# Side-chain swaps in a minibinder against a mushroom lectin-domain protein

The target was a ricin B lectin domain-containing protein from Agaricus bisporus, possibly a single domain of it.

Target sequence: MSQIRGSTGLGSKPDSGGSNTGSGKVYFHIFNGRKYCVGHSDNTITIEKVNDSPTPNTQAMWQMVRDGGNYTFKNRSTGSYIVLDDNIKTSSSTGDNSKWQIEPAMSLSIDECQIVKASDGTAKNVFANDNETLVLAAKKDSGDVTQQADQLFRVVYAAGTD

Starting design, an 81-residue minibinder: MKISAKEVLERLKKEGFDVDVFSGEHYDEDGELYRNVLYMVIDEPLEKVEEVVKDVDYVLLIDSEDNVFVLPSPSDKELLQ

Backbone model:
């Protein structure tokens, strides 16, 4: 991945004497390895190579919003949220099935995370890459990152706009 | 002022904010990759958050859907801790 370059759309920047502030929507890519999660108008979510186009791929950009200790992920292109409804897909409807938590994978000495379905049960289920499709799978607790690789995701700032 | 992401986080927590933190990656304007970047999300008004960190260089504060995202500077290695 040579470069991920976003137009920030964060509004005006403050002068050089202070912090930048703005308002808008903040978008992230969600990577598994060198591929990222892409939302489609048919509500499927694939894990695809980074688009070589100079035009930003808004289908690969997810707005993160925190609500009650959980996150929702809303696709910049479709406006639909990542949900669990029998399987992982997107939907315009939200509820408990659209709530996710981010767990750092820092015990593996790498800077990756697992994205966990918010639940009050004892078993944890997480995002996983199954042949370039985003699925939910039982959390793997391995000391070897190659045995967990399909469940290790990276959240990367893509843009702020809108 | 140039302080680490951990120091920014400590200030925000000291003010009593409920700060959610996760780590990720960031590409700077030159395409250089920074790992272990701390992203912070705060459910407080932008004005309150800005007052705490207005003197901090290289911190972006974005009010997004009633969340304030603190996006640390990609060129500042202290924000990787």
């Amino acid at each position: 991945m040579s470069q991920i370059r976003g137009s920030t759309g964060l509004g005006s920047k403050p002068d050089s004497g202070g912090s930048n502030t703005g308002s808008g929507k903040v978008y992230f890519h969600i990577f598994n390895g060198r591929k990222y999660c892409v939302g489609h108008s048919d509500n499927t979510i694939t894990i695809e190579k980074v688009n070589d186009s100079p035009t930003p791929n808004t289908q690969a950009m997810w707005q993160m919003v925190r609500d009650g200790g959980n996150y929702t992920f809303k696709n910049r292109s479709t406006g639909s949220y990542i949900v669990l409804d029998d399987n992982i897909k997107t939907s315009s409807s939200t509820g408990d099935n659209s709530k996710w938590q981010i767990e750092p994978a820092m015990s593996l000495s790498i800077d990756e995370c697992q994205i966990v379905k918010a639940s009050d049960g004892t078993a944890k289920n997480v995002f996983a890459n199954d042949n370039e499709t985003l699925v939910l799978a039982a959390k793997k607790d391995s000391g070897d990152v190659t045995q967990q690789a399909d469940q290790l995701f990276r959240v990367v700032y893509a843009a702020g706009t809108d | 002022m140039k302080i680490s992401a951990k120091e920014v986080l400590e200030r925000l927590k000291k003010e009593g904010f409920d700060v959610d933190v996760f780590s990720g990656e960031h590409y700077d304007e030159d395409g250089e990759l920074y790992r272990n970047v701390l992203y912070m999300v705060i459910d407080e008004p932008l004005e309150k958050v800005e007052e705490v960190v207005k003197d901090v260089d290289y911190v972006l504060l974005i009010d997004s859907e009633d969340n304030v995202f603190v996006l640390p500077s990609p060129s500042d290695k202290e924000l990787l801790q």

All structures and outcomes here were computed, and remain predictions untested by measurement.

The starting binder laid its third strand along target residues Asn20 to Gly24, pairing backbones through Leu61 and Asp63. Binder Phe22, Tyr39 and Phe69 covered a hydrophobic patch that included target Val26, Phe28, Met64 and Tyr157. Binder Asp18 and Asp20 formed salt bridges with target Arg66, as did binder Glu25 with target Arg154. Every swap below was made in the binder.

## 1. p.Tyr58Asn

In a word, the prediction for p.Tyr58Asn was neutral. Neither residue at this loop position made steady contact with the target. The pose shifted, trading some contacts for others, and the starting design remained the incumbent.

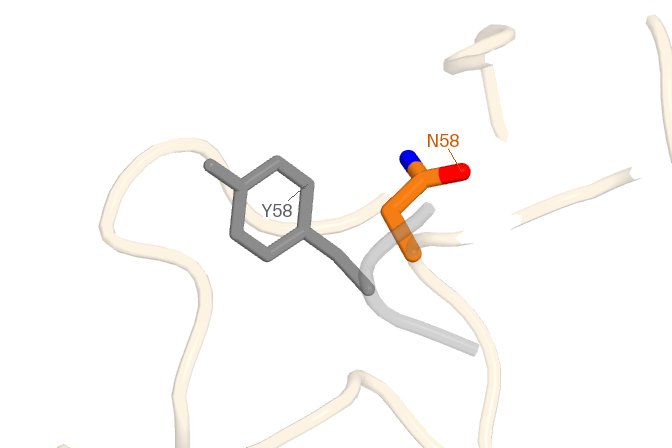
Close-up of p.Tyr58Asn, old side chain gray and new orange, with no target residue (blue in other close-ups) near enough to draw. These views use one predicted model apiece and draw its polar contacts as dashes; the text counts only contacts that most of the models share.

## 2. p.Ile42Val and p.Asp63Lys

Note on p.Ile42Val with p.Asp63Lys: the pair improved predicted affinity. Position 42 had no steady target contact before or after. Lys63 kept the backbone hydrogen bonds to target Gly22 and Gly24 but gave up the packing against target Ser23. These contacts did not explain the gain, and neither swap was tested alone. Both were carried forward in the new incumbent.

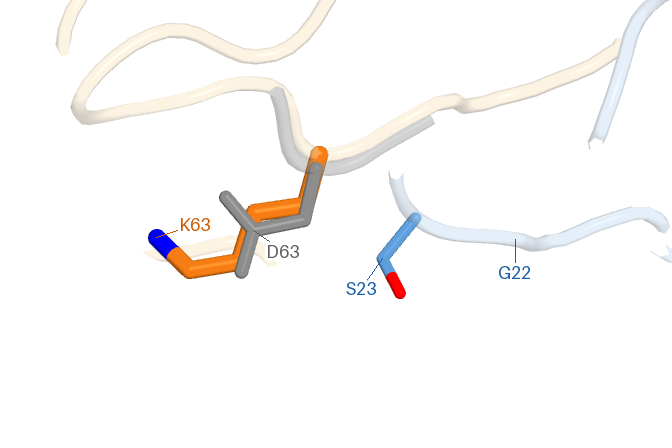
The p.Asp63Lys swap beside target Gly22 and Ser23.

## 3. p.Asp18His and p.Val41Ala

With p.Asp18His and p.Val41Ala, predicted binding fell steeply. Asp18 had paired with target Arg66, while Val41 had rested against target Arg66 and Tyr71. The mutant could not be placed reliably. Removing both charge and bulk around that arginine was a plausible cause.

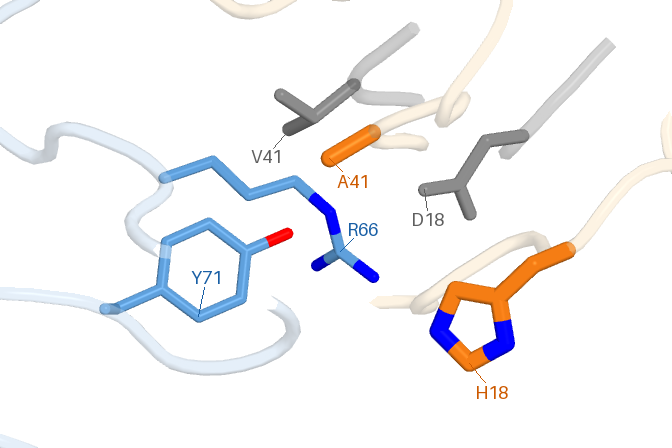
The p.Val41Ala and p.Asp18His swaps with target Arg66 and Tyr71.

## 4. p.Asn36Val

In the second strand, p.Asn36Val disfavored modelled binding. Asn36 had hydrogen-bonded to the backbone of target Asp111, whereas valine only grazed target Ile110. The pose shifted, breaking a salt bridge between binder Glu29 and target Lys13. The small polar amide probably helped anchor this edge.

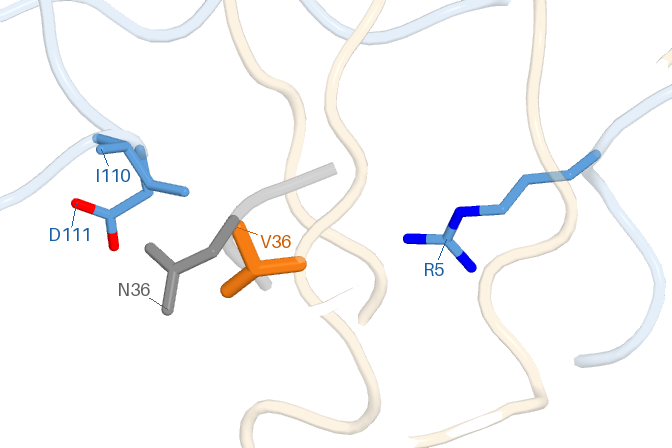
The p.Asn36Val swap with target Arg5, Ile110 and Asp111.

## 5. p.Asn36Glu

With p.Asn36Glu in place, the binder was predicted to underperform the incumbent. Glutamate also lost the bond to target Asp111 and merely brushed target Arg5 in a shifted pose. Polarity alone seemed insufficient: like valine, glutamate lacks asparagine's side-chain hydrogen-bond donor.

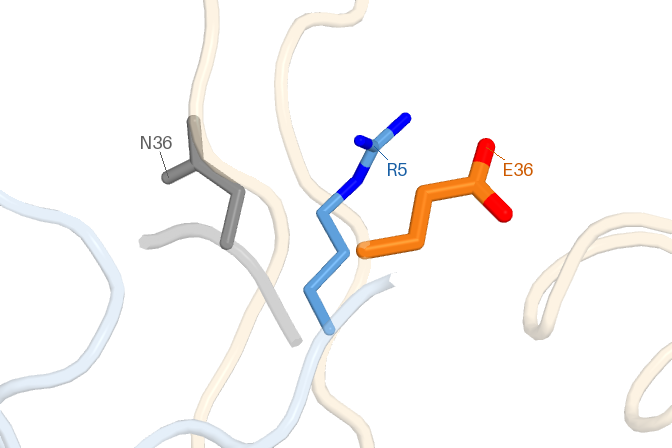
The p.Asn36Glu swap near target Arg5, with the old binder laid onto the new pose.

## 6. p.Asn36Glu and p.Leu60Ser

Against the incumbent, the mutant carrying p.Asn36Glu and p.Leu60Ser lost heavily on predicted affinity. Glu36 found no steady partner in place of target Asp111, and Ser60 hardly reached target Asn20, where leucine had packed. The loss exceeded that from p.Asn36Glu alone, suggesting that leucine's bulk mattered, at least in this background.

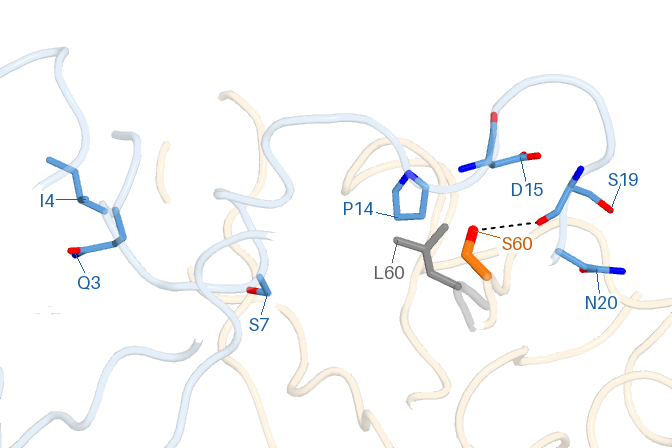
The p.Leu60Ser swap among target residues including Pro14, Ser19 and Asn20.

## 7. p.Asn67Trp

In brief, the prediction for p.Asn67Trp was much worse. Asn67, in the fourth strand, had lain against target Arg66 and hydrogen-bonded to its backbone. No dependable pose emerged with tryptophan, whose large ring may have been unable to reproduce that close polar fit.

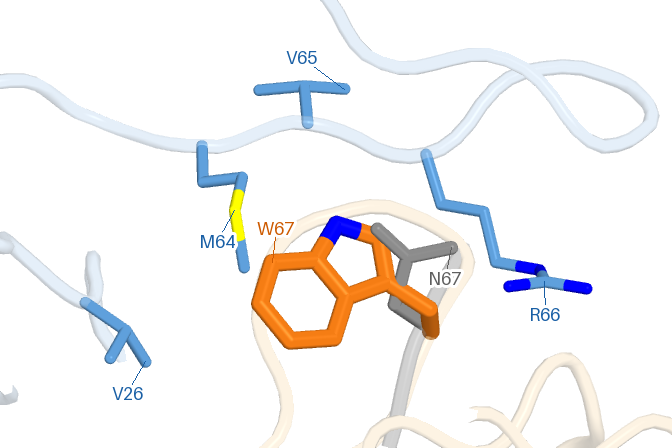
The p.Asn67Trp swap with target Val26, Met64, Val65 and Arg66.

## 8. p.Asp18Leu and p.Glu65Pro

Note on p.Asp18Leu with p.Glu65Pro: these loop swaps greatly weakened predicted affinity. Leu18 lost the salt bridge to target Arg66, and Pro65 kept little of glutamate's packing on target Val65. The pose moved, and binder Phe69 left target Phe28. The missing charge, proline's backbone constraint or both could have been responsible.

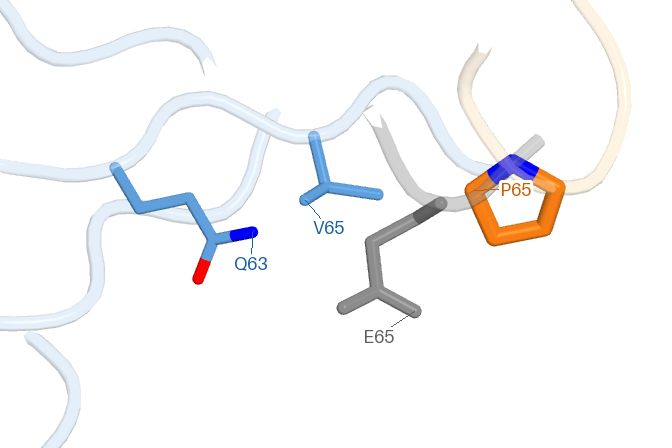
The p.Glu65Pro swap beside target Gln63 and Val65.

## 9. p.Tyr39Leu and p.Leu61Tyr

With p.Tyr39Leu and p.Leu61Tyr, computed binding dropped sharply. Tyr39 had packed against the rings of target Phe28 and Tyr157, and Leu61 had sat on target Thr21 within the strand pairing. The mutant had no trustworthy pose, and the effects of removing one ring and adding another could not be separated.

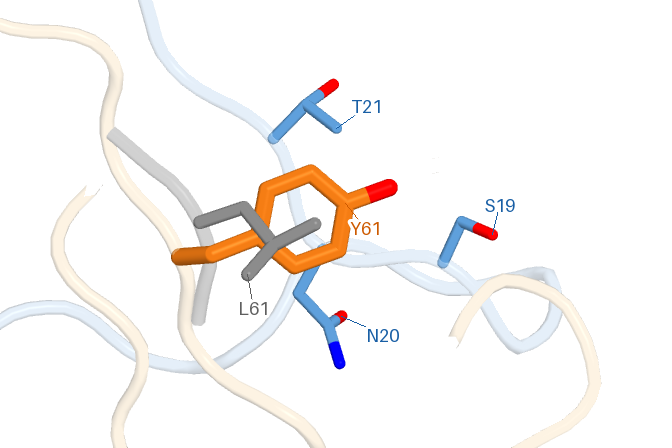
The p.Leu61Tyr swap with target Ser19, Asn20 and Thr21.

## 10. p.Glu50Thr and p.Leu61Thr

Together, p.Glu50Thr and p.Leu61Thr disfavored predicted binding. In the second helix, Thr50 lost glutamate's hydrogen bond to target Ser19 and most of its contact with target Thr21. Thr61 kept the backbone pairing and replaced leucine's packing with hydrogen bonds to target Asn20 and Thr21. The new polar contacts apparently did not repay what was lost.

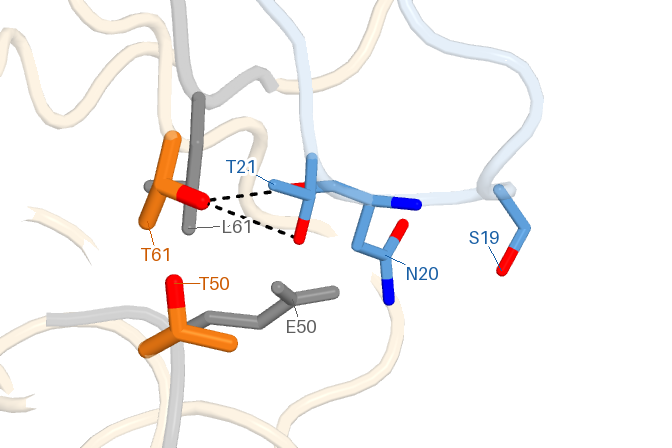
The p.Leu61Thr and p.Glu50Thr swaps with target Ser19, Asn20 and Thr21.

## 11. p.Leu61Gln

Against the incumbent, the p.Leu61Gln mutant lost by a wide margin on predicted affinity. The backbone bonds to target Asn20 and Gly22 disappeared as the pose shifted, leaving glutamine skimming target Gly18 and Asn20. Leucine's nonpolar contact with target Thr21 may have helped seat the strand.

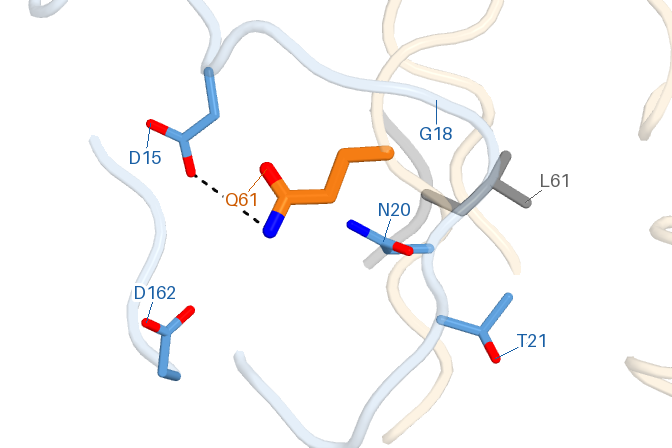
The p.Leu61Gln swap among target residues including Gly18, Asn20 and Thr21.

## 12. p.Tyr58Trp and p.Phe69Val

With p.Tyr58Trp and p.Phe69Val in place, the binder fell far short of the incumbent in predicted binding. Tyr58 had made no steady target contact, whereas Phe69 had covered target Val26, Phe28 and Met64. No reliable pose was found. Losing the phenyl ring seemed the likelier cause, though this pair could not establish it.

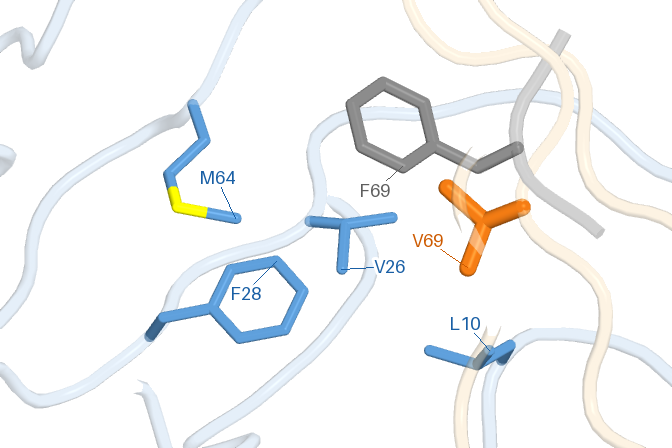
The p.Phe69Val swap with target Leu10, Val26, Phe28 and Met64.

## 13. p.Phe69Leu

Summed up, the prediction for p.Phe69Leu was far worse. Leucine kept the position hydrophobic, yet the binder could no longer be placed with confidence. The patch formed by target Val26, Phe28 and Met64 appeared to need a broad, flat ring.

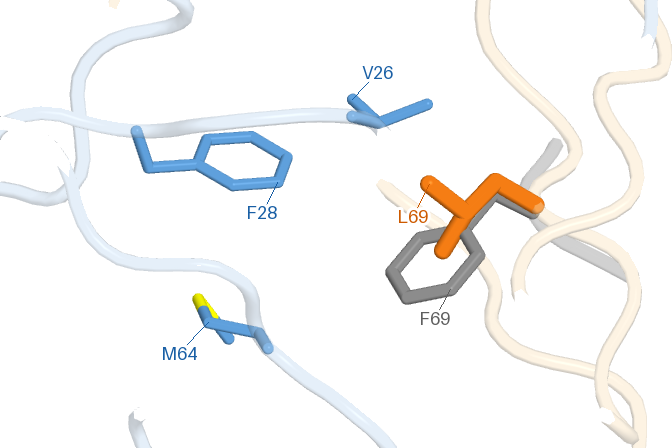
The p.Phe69Leu swap with target Val26, Phe28 and Met64.

## 14. p.Glu25Asp and p.Leu61Glu

Note on p.Glu25Asp with p.Leu61Glu: expected affinity weakened severely, and the pose was uncertain. Glu25 had bridged to target Arg154 and packed on target Val156, despite the like charge of target Asp111 nearby. Aspartate shortened that reach, while Glu61 put a charge where leucine had met target Thr21. Either could have hurt.

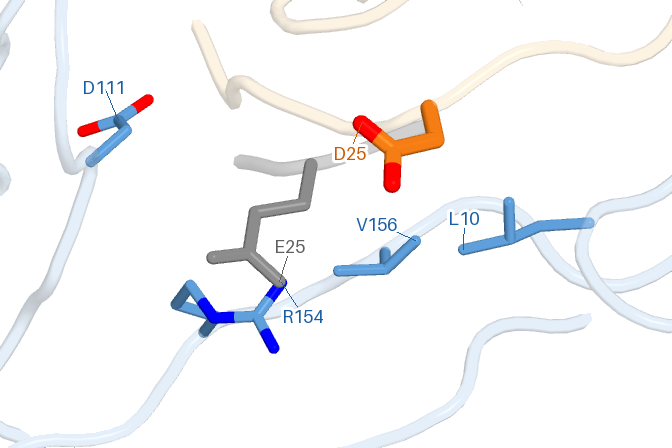
The p.Glu25Asp swap with target Leu10, Asp111, Arg154 and Val156.

## 15. p.Phe69Val

With p.Phe69Val alone, predicted binding plunged, and no credible pose remained. This swap was therefore damaging even without p.Tyr58Trp. Like leucine, valine was probably too small to span target Val26, Phe28 and Met64.

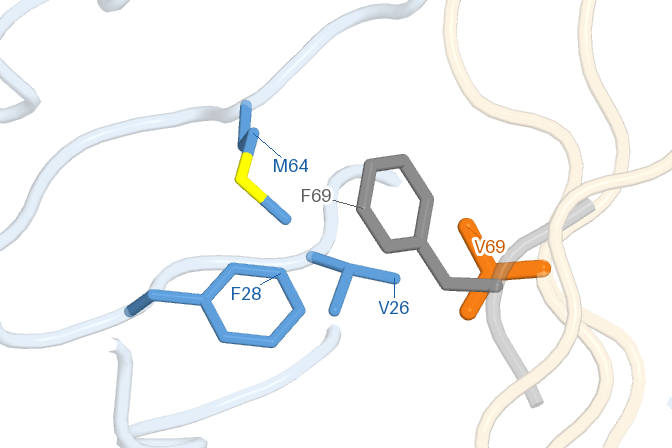
The p.Phe69Val swap with target Val26, Phe28 and Met64.

## 16. p.Glu50Lys and p.Ser73Tyr

Combined, p.Glu50Lys and p.Ser73Tyr strongly disfavored modelled binding. Lys50 lost the contacts with target Ser19 and Thr21, while Tyr73 reached target Leu10 from a loop position that had lacked a steady partner. The pose shifted and binder Leu61 lost its backbone bond to target Asn20, so a frayed strand pairing may have outweighed the new contact.

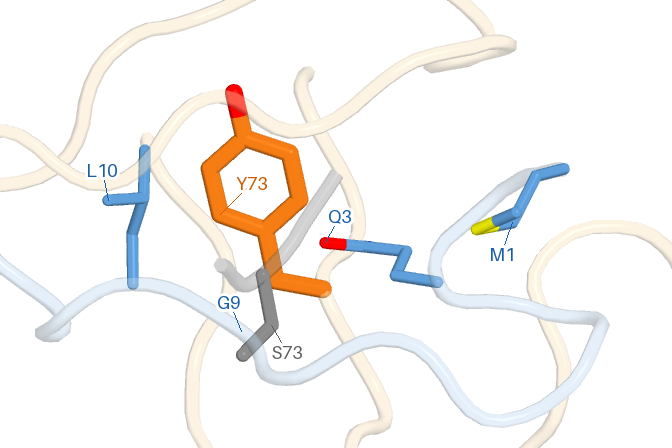
The p.Ser73Tyr swap with target Met1, Gln3, Gly9 and Leu10.

## 17. p.Glu29Met

With p.Glu29Met in place, the binder was predicted to underperform the incumbent. This loop glutamate had formed a salt bridge with target Lys13. Uncharged methionine made no lasting contact and the pose moved, suggesting that the charge pair helped position the binder.

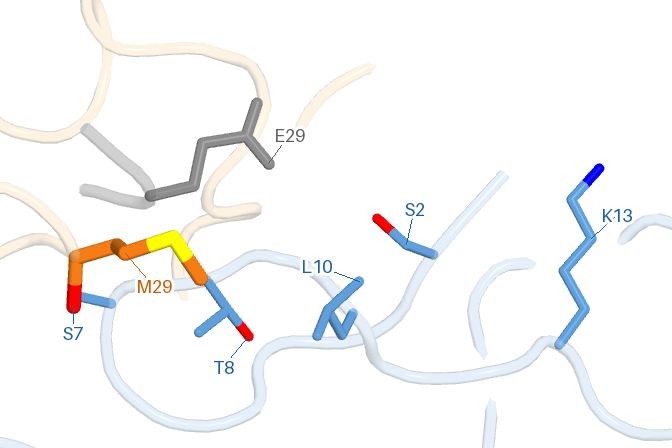
The p.Glu29Met swap among target residues including Thr8, Leu10 and Lys13.

## 18. p.Ser23Arg

Against the incumbent, the p.Ser23Arg mutant won on predicted affinity. Ser23, in the first strand, had hydrogen-bonded to the backbone of target Ile110 and Asp111. Arginine packed against both instead, and binder Arg35 gained a hydrogen bond to target Ser109. A long, positive side chain plausibly suited this acidic loop, although Arg23 showed no salt bridge. The swap was kept.

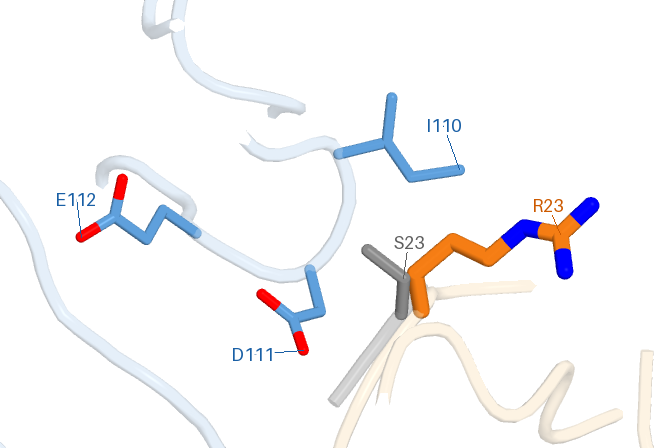
The p.Ser23Arg swap with target Ile110, Asp111 and Glu112.

## The resulting design and the target's preferences

The best design carried p.Ser23Arg, p.Ile42Val and p.Asp63Lys. It was predicted to be far better than the start, with a confidently modelled interface.

Final sequence: MKISAKEVLERLKKEGFDVDVFRGEHYDEDGELYRNVLYMVVDEPLEKVEEVVKDVDYVLLIKSEDNVFVLPSPSDKELLQ

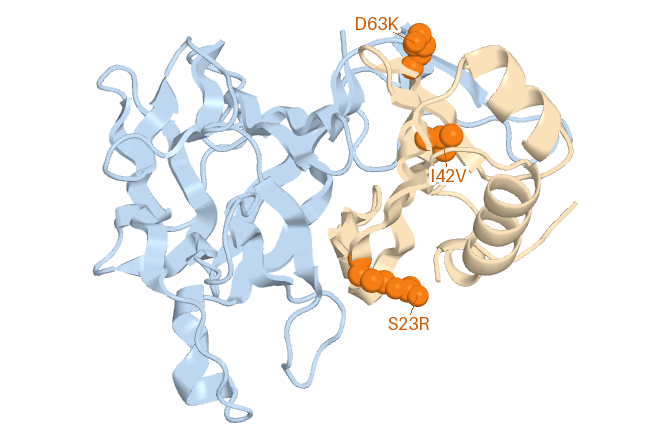
The whole final complex, target pale blue and binder pale orange, with side chains that differ from the start as orange spheres.

The predictions favored a binder strand paired with target Asn20 to Gly24, with leucine at binder position 61 and probably at 60. Over the target's hydrophobic patch they favored binder Phe69, accompanied by Phe22 and Tyr39. Around that core they preferred binder asparagines at 36 and 67 to bond to the target backbone, Glu29 opposite target Lys13, and Arg23 against target Ile110 and Asp111.

Binder Asp18, Glu25, Tyr39, Val41, Glu50 and Glu65 looked worth keeping, as did the new Val42 and Lys63, though all were tested only in paired swaps. The predictions argued against shrinking the ring at 69, making 61 polar, putting tryptophan at 67, removing the amide at 36 or neutralizing 29.